User: The target is a DUF559 domain-containing protein from Bacteroidota, possibly just one domain of it, and the binder is a nanobody.

Target sequence: MNEEQKDPETEKPGYITANPKSYGFIKQMRDHLKDNPTEAEKVLWKYLRRKQTGYKVRRQHIIDDFITDFVCLSKKLVIEIDGKIHLQQKEYDRLRTARLNELGYQVIRFTNEEVLAKPDRIKAKIKEYLDEIEDN

Starting nanobody: QVQLVESGGGLVQAEGSLRLSCLVSGDLFNSFLLGWYRQAPGKQREFVARIFQNGSINYADSVRGRFTISKDNSKKTLYLQMGSLQPEDTAVYYCRLLAQDTYWGQGTQVTVSS

Predicted starting complex, target first:
């Protein structure tokens, strides 16, 4: 039978971290974002994929009601690429961070410009953050 | 410009207590982590304690149970309550903020006499 049983933790990470009441709708939005990455997301992903930081990083992963740009689940680190910060964006980011913090995550943010200018330095900074977090 | 200003160091007898404070200017107080490091004469700077954006805490084994790190977001102040102090705790204590850059305070001297 050709849909073999897979390890539930490796096959269904989205089910584990998502709000089950809204998952179906959010998954559709996530799939669209995953198929249509920004320039900065494409660039950063080239440096994060395949455990290049030493840790597995996932892109466009759902946590609760949030679609995160990147996350390392083993360290509970969310990585977001944002445009320039404005007062309204700052308040939304504060509330989003507070909710993710309640769920046990740390949240770090980079601008599109920072990622596009020196993606290797951004990778090194992400590794520095990951190394600071003790394993659970 | 972010500045970190430590205070609360001084001379104390063994088994005594001190509370260090670190005032953080600017908007980066809760960016990722805040911590305390120390450097004894002739030694390299070493980790003491850190507190993360979400409030989780780590301690070096040498201070666990004797020191307590905390923060007050409204005052933008990081604290280190140091108890049961021993002569080997003598060092310059530095406040650290890790955000997109690393920021250090100037340090405050703690001297524990026997």
């Amino acid at each position: 039978m050709n849909e073999e049983q897979k390890d539930p933790e490796t096959e269904k990470p989205g089910y584990i971290t998502a709000n089950p009441k809204s998952y179906g709708f959010i998954k559709q939005m996530r799939d669209h974002l995953k198929d249509n990455p920004t320039e900065a997301e494409k660039v950063l992903w080239k440096y994060l994929r395949r455990k290049q930081t030493g840790y597995k990083v996932r892109r466009q992963h759902i946590i609760d009601d949030f679609i995160t740009d990147f996350v390392c689940l083993s360290k509970k680190l969310v990585i977001e690429i944002d445009g320039k910060i404005h007062l309204q964006q700052k308040e939304y980011d504060r509330l989003r961070t507070a909710r993710l913090n309640e769920l046990g995550y740390q949240v770090i943010r980079f601008t599109n410009e920072e990622v596009l200018a020196k993606p290797d330095r951004i990778k090194a900074k992400i590794k520095e953050y990951l190394d600071e977090i003790e394993d659970n | 410009q972010v500045q970190l200003v430590e205070s609360g160091g001084g001379l104390v007898q063994a088994e005594g207590s001190l509370r260090l404070s670190c005032l953080v200017s600017g908007d980066l107080f809760n960016s990722f982590l805040l911590g305390w490091y120390r450097q004894a004469p002739g030694k390299q700077r070493e980790f003491v304690a850190r507190i993360f954006q979400n409030g989780s805490i780590n301690y070096a084994d040498s201070v666990r149970g004797r020191f307590t790190i905390s923060k007050d977001n409204s005052k933008k102040t990081l604290y280190l309550q140091m108890g049961s102090l021993q002569p080997e705790d003598t060092a310059v204590y530095y406040c650290r903020l890790l955000a997109q850059d690393t920021y250090w305070g100037q340090g405050t001297q703690v001297t524990v006499s026997s």

What is the site like?

Advisor: It spans helices, strands and loops. The target offers a strand running from Gln106 to Phe110, nonpolar surface at Ile108, Tyr129 and Ile133, and an acidic helix face at Glu128 and Glu132. All structures and binding outcomes here are computed, with none measured in the lab. Numbering is sequential along each chain, not by an antibody scheme.

User: In CDR2, binder Phe52 rests against target Gln106, Glu132 and Ile133. What happens with Phe52Asn?

Advisor: The variant is far less likely to bind, by the model. It cannot be placed on the target with confidence, so there are no new contacts to interpret. A small polar amide is probably a poor substitute for a broad nonpolar ring.

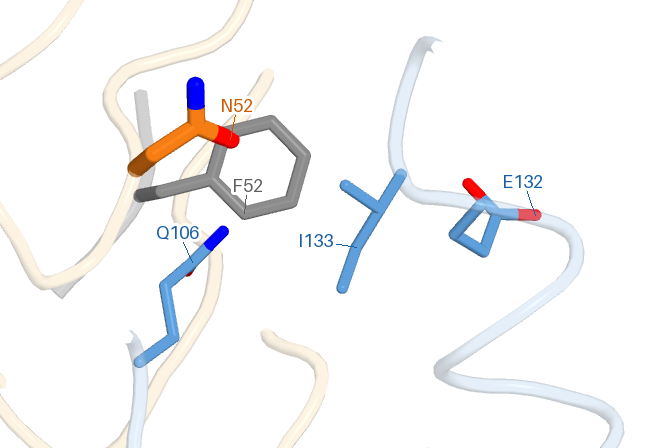
Phe52Asn is shown with target Gln106, Glu132 and Ile133, with the old side chain gray, the new one orange and target residues blue. Here and below, any dashes link polar atoms that lie close in one sampled model; only those that persist from model to model count as bonds in the text.

User: Binder Leu33, in CDR1, lies against target Glu132. How does Leu33Phe fare?

Advisor: It is a large predicted loss against the starting design. Phenylalanine still touches Glu132, so the contacts alone do not explain it. A rigid ring may fit this space less well than a branched side chain.

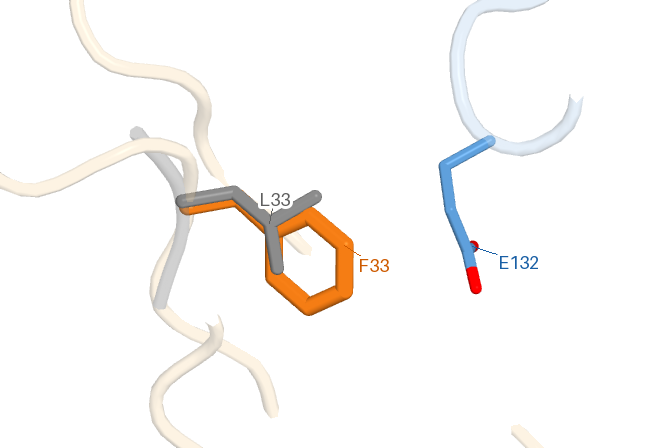
Leu33Phe is shown beside target Glu132.

User: Back at binder Phe52, with its contacts to target Gln106, Glu132 and Ile133, what about Phe52Ala?

Advisor: That is predicted to bind worse. Alanine only grazes Gln106, and the neighboring binder residues Gln53 and Asn54 lose hydrogen bonds to it. Backbone hydrogen bonds appear from binder Phe32 to target Gln106 and from binder Ala99 to target Lys125, but do not compensate. The ring may both cover the target and steady CDR2.

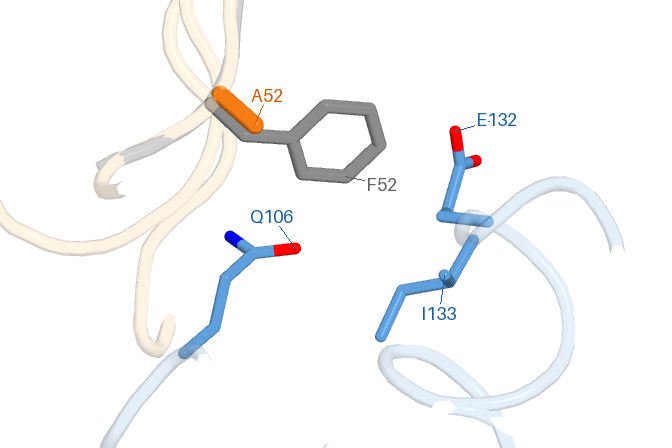
Phe52Ala is shown with target Gln106, Glu132 and Ile133.

User: And Leu33Tyr, again replacing the binder leucine that touches target Glu132?

Advisor: It is expected to hurt a great deal. Tyrosine keeps the contact and adds a hydrogen bond to Glu132, while binder Leu98 loses touch with that glutamate. Both aromatic replacements fare badly, which suggests crowding that an added hydrogen bond cannot offset.

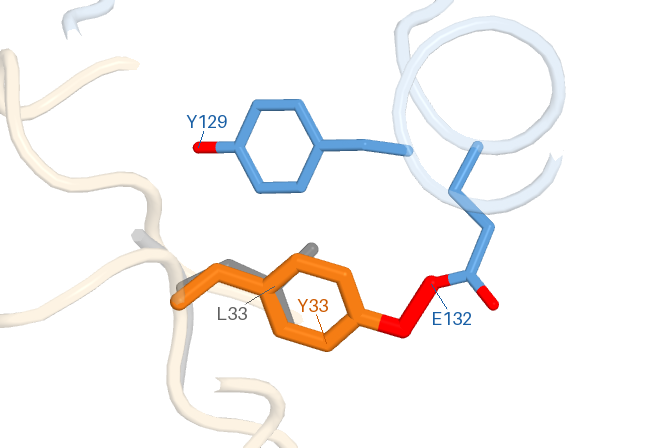
Leu33Tyr is shown with target Tyr129 and Glu132.

User: Binder Asn54, in CDR2, touches target Asn101 and Gln106. It hydrogen-bonds to the target's Gly104 backbone, and to Gln106 through both its side chain and backbone. What does Asn54Gly do?

Advisor: The model makes binding much less likely. Only the backbone hydrogen bond to Gln106 remains. The asparagine amide, which can both donate and accept hydrogen bonds, seems to fasten the loop to this polar patch.

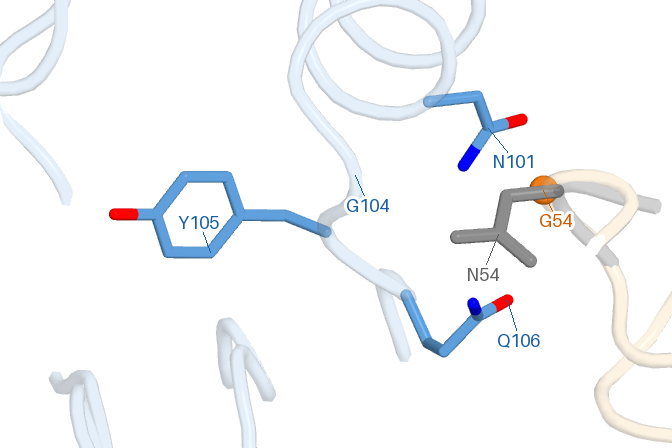
Asn54Gly is shown with target Asn101, Gly104, Tyr105 and Gln106.

User: Binder Phe32, in CDR1, sits against target Gln106, Ile108, Tyr129 and Ile133. What about Phe32Leu?

Advisor: This is a large predicted gain, and the variant becomes the best design so far. Leucine keeps Gln106, Ile108 and Tyr129 but no longer reaches Ile133. Binder Phe29 now settles against target Asp93, Arg94 and Arg109, while binder Gln100 gives up backbone hydrogen bonds to target Lys125 and Tyr129. A smaller side chain that is still nonpolar may let CDR1 seat more fully. The mutation is carried forward.

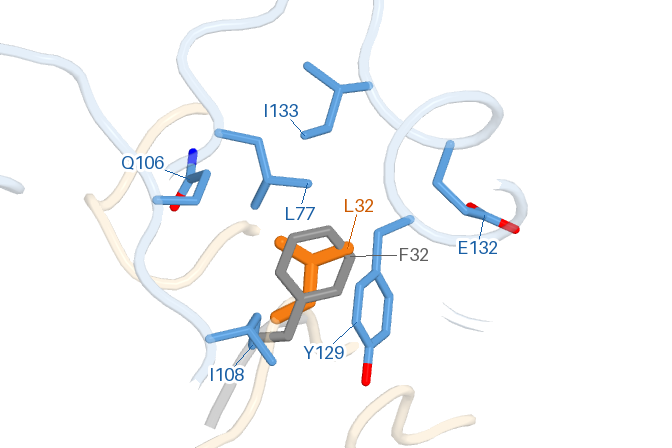
Phe32Leu is shown with target Leu77, Gln106, Ile108, Tyr129, Glu132 and Ile133.

User: With Leu32 in place, binder Asn54 still touches target Asn101 and hydrogen-bonds to Gly104 and Gln106. How does Asn54His compare?

Advisor: It is predicted to bind far worse than the best design so far. Histidine touches Asn101, Gly104 and Gln106 but makes none of those hydrogen bonds. Binder Phe29 loses its new contacts, although binder Thr102 gains a hydrogen bond to target Lys125. Being polar is apparently insufficient, perhaps because the ring puts its nitrogens in unsuitable positions.

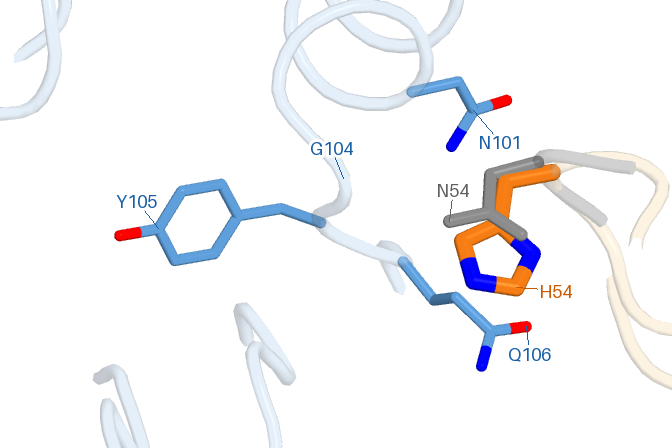
Asn54His is shown with target Asn101, Gly104, Tyr105 and Gln106.

User: In the best design so far, binder Phe52 contacts target Gln106 and Ile133. What is the outlook for Phe52Ser?

Advisor: The model predicts a heavy loss. Serine scarcely reaches Gln106, and binder Phe29 comes away from target Asp93, Arg94 and Arg109. Binder Gln100 regains its backbone hydrogen bond to target Tyr129. Together with asparagine and alanine, this suggests that position 52 needs nonpolar bulk.

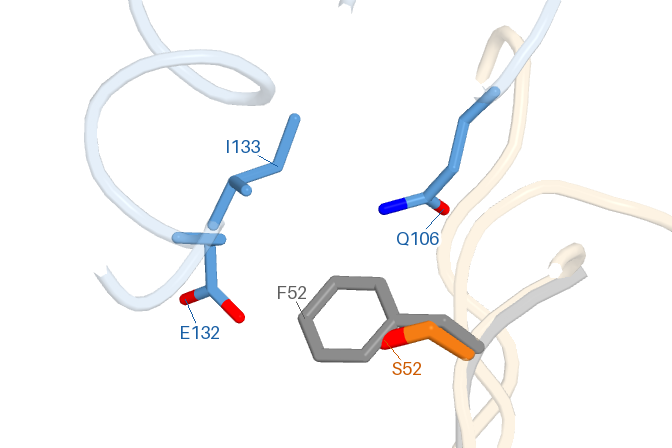
Phe52Ser is shown with target Gln106, Glu132 and Ile133.

User: In CDR3, binder Arg96 forms salt bridges with target Glu128 and Glu132. What follows from Arg96Glu?

Advisor: Binding becomes far less likely, by the model. The new glutamate finds no lasting partner, and binder Leu33 loses contact with Glu132. Binder Leu32 now reaches target Ile133, and binder Gln100 hydrogen-bonds to target Tyr129. Reversing the charge removes the salt bridges and probably adds repulsion from the acidic helix.

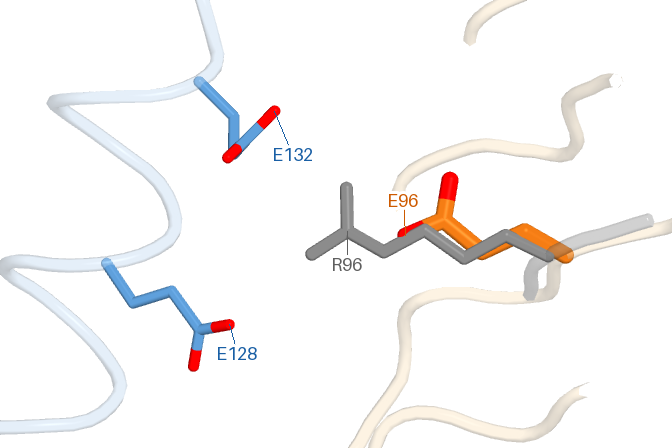
Arg96Glu is shown with target Glu128 and Glu132.

User: Binder Ser56, in CDR2, just brushes target Gln106. What about Ser56Tyr?

Advisor: That is expected to hurt considerably. Tyrosine makes no consistent contact with the target. Binder Asn30 picks up a contact with target Ile108, but binder Asn54 loses its side-chain hydrogen bond to Gln106. The larger residue may disturb its neighbor while contributing nothing itself.

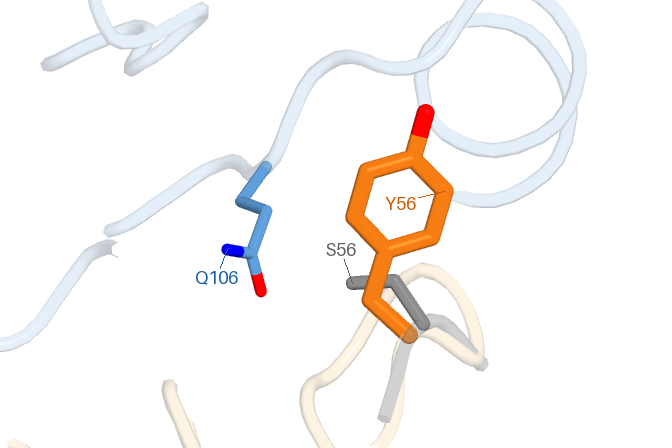
Ser56Tyr is shown beside target Gln106.

User: What if Asn54Ile replaces the binder amide that lies by target Asn101 and hydrogen-bonds to Gly104 and Gln106?

Advisor: A large loss is predicted. Isoleucine touches Asn101 and Gln106, but the hydrogen bonds at this position vanish. Binder Phe29 also leaves target Arg109, while binder Thr102 bonds to target Lys125. Glycine, histidine and isoleucine differ widely, yet all lose the amide's hydrogen bonds, making that the likely common cause.

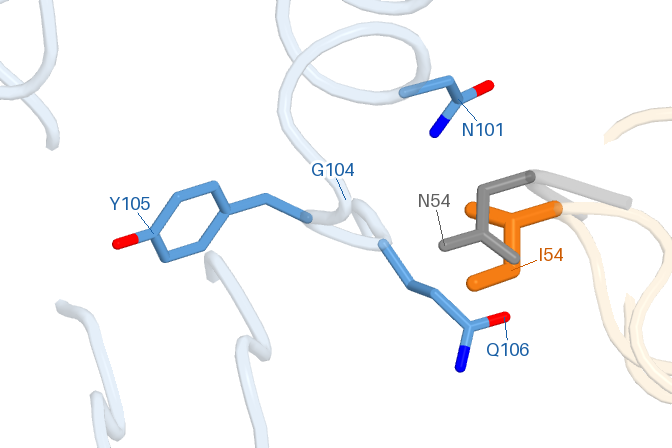
Asn54Ile is shown with target Asn101, Gly104, Tyr105 and Gln106.

User: Binder Ala99, in CDR3, hydrogen-bonds to target Tyr129 through its backbone. How does Ala99Leu do?

Advisor: It is much less likely to bind, by the model. The hydrogen bond disappears, and leucine only skims target Ile108. Binder Phe29 loses target Asp93 and Arg109, and binder Asn30 loses its hydrogen bond to the Arg109 backbone. The extra bulk may shift CDR3 and unsettle CDR1 with it.

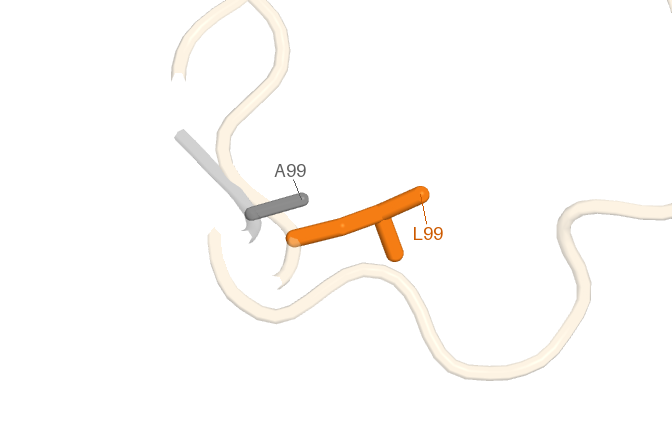
Ala99Leu is shown with no target residue close enough to be drawn.

User: Binder Leu32 nestles against target Gln106, Ile108 and Tyr129. What does Leu32Ala give?

Advisor: The variant is predicted to bind much worse. Alanine keeps only a faint contact with Tyr129, and binder Phe29 loses target Asp93, Arg94 and Arg109. Binder Leu33, Arg50 and Gln100 gain contacts with target Tyr129, Glu132 and Glu114, respectively, without making up the difference. The position seems to favor an intermediate size, with phenylalanine too bulky and alanine too small.

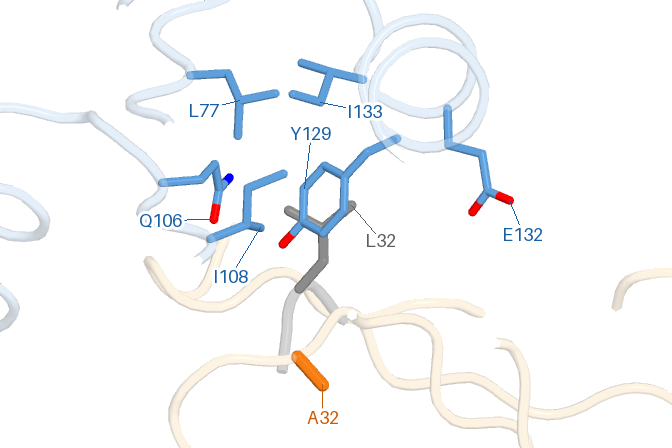
Leu32Ala is shown with target Leu77, Gln106, Ile108, Tyr129, Glu132 and Ile133.

User: In CDR1, binder Asn30 touches target Arg109 and hydrogen-bonds to its backbone. What about Asn30Tyr?

Advisor: It brings a steep predicted loss. Tyrosine has no stable contact with the target, and the adjacent binder Phe29 loses target Asp93, Arg94 and Arg109. A short amide can probably approach the strand's backbone in a way that a long aromatic side chain cannot.

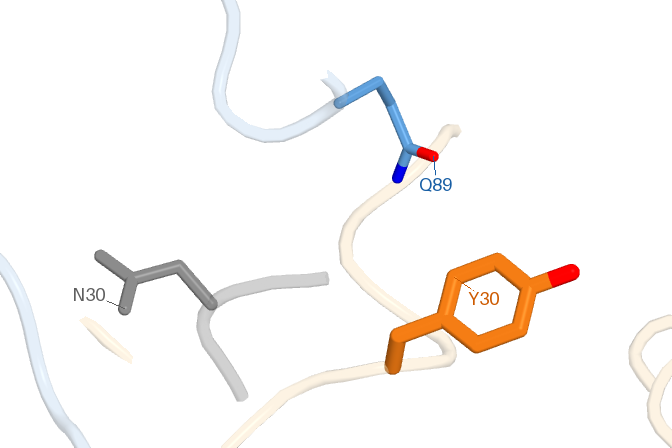
Asn30Tyr is shown near target Gln89, with the old binder laid onto the new pose.

User: Binder Arg50, in CDR2, forms a salt bridge with target Glu132 and a hydrogen bond to its backbone. What happens with Arg50Lys?

Advisor: The mutation is expected to help, and it is kept. Lysine retains the positive charge and makes the same interactions, so the contacts do not account for the gain. Its slimmer tip may simply fit more easily.

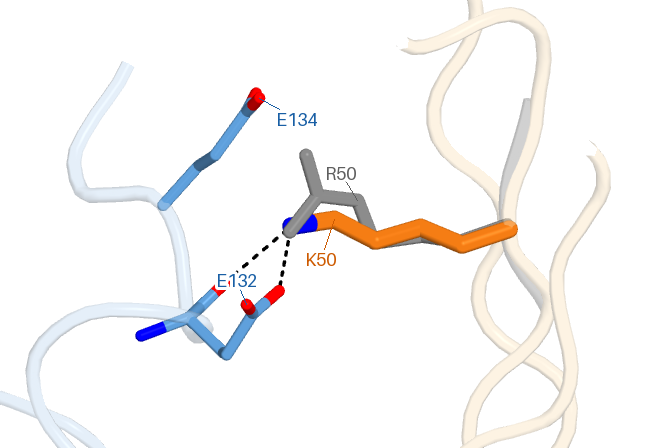
Arg50Lys is shown with target Glu132 and Glu134.

User: Which design comes out best overall?

Advisor: The one carrying Phe32Leu and Arg50Lys. It is predicted to bind far better than the start, with a confidently modelled interface, though whether it really binds is unknown.

Final nanobody: QVQLVESGGGLVQAEGSLRLSCLVSGDLFNSLLLGWYRQAPGKQREFVAKIFQNGSINYADSVRGRFTISKDNSKKTLYLQMGSLQPEDTAVYYCRLLAQDTYWGQGTQVTVSS

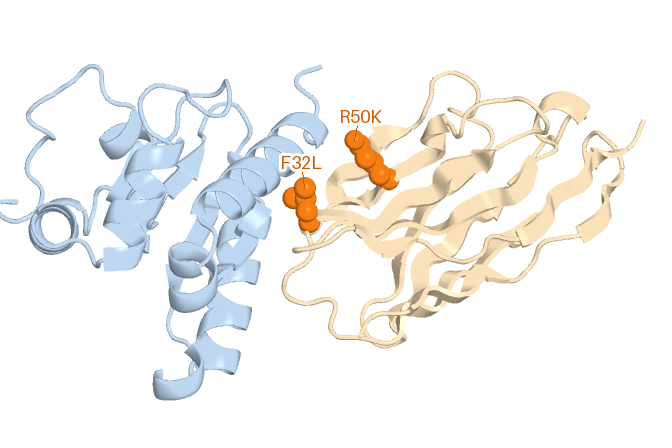
The whole final complex is shown with the target pale blue, the binder pale orange and the side chains that differ from the start as orange spheres.

User: So what does this target want from a binder?

Advisor: The predictions favor nonpolar side chains of the proper size. On the binder, that means leucine at 32 against target Gln106 and Tyr129, leucine at 33 against target Glu132, and phenylalanine at 52 across target Gln106, Glu132 and Ile133. They also favor positive charge facing the acidic helix, with binder Lys50 meeting target Glu132 and binder Arg96 meeting target Glu128 and Glu132.

Around the target's strand, they favor short amides: binder Asn30 at the Arg109 backbone, and binder Asn54 at Gly104 and Gln106. Binder Phe29, Gln53, Leu98, Gln100 and Asp101 also carry the modelled interface, though no variant tests them directly.

They disfavor aromatic rings at binder positions 30, 33 and 56, extra bulk at 99, alanine at 32, small residues at 52, negative charge at 96, and loss of the amide at 54.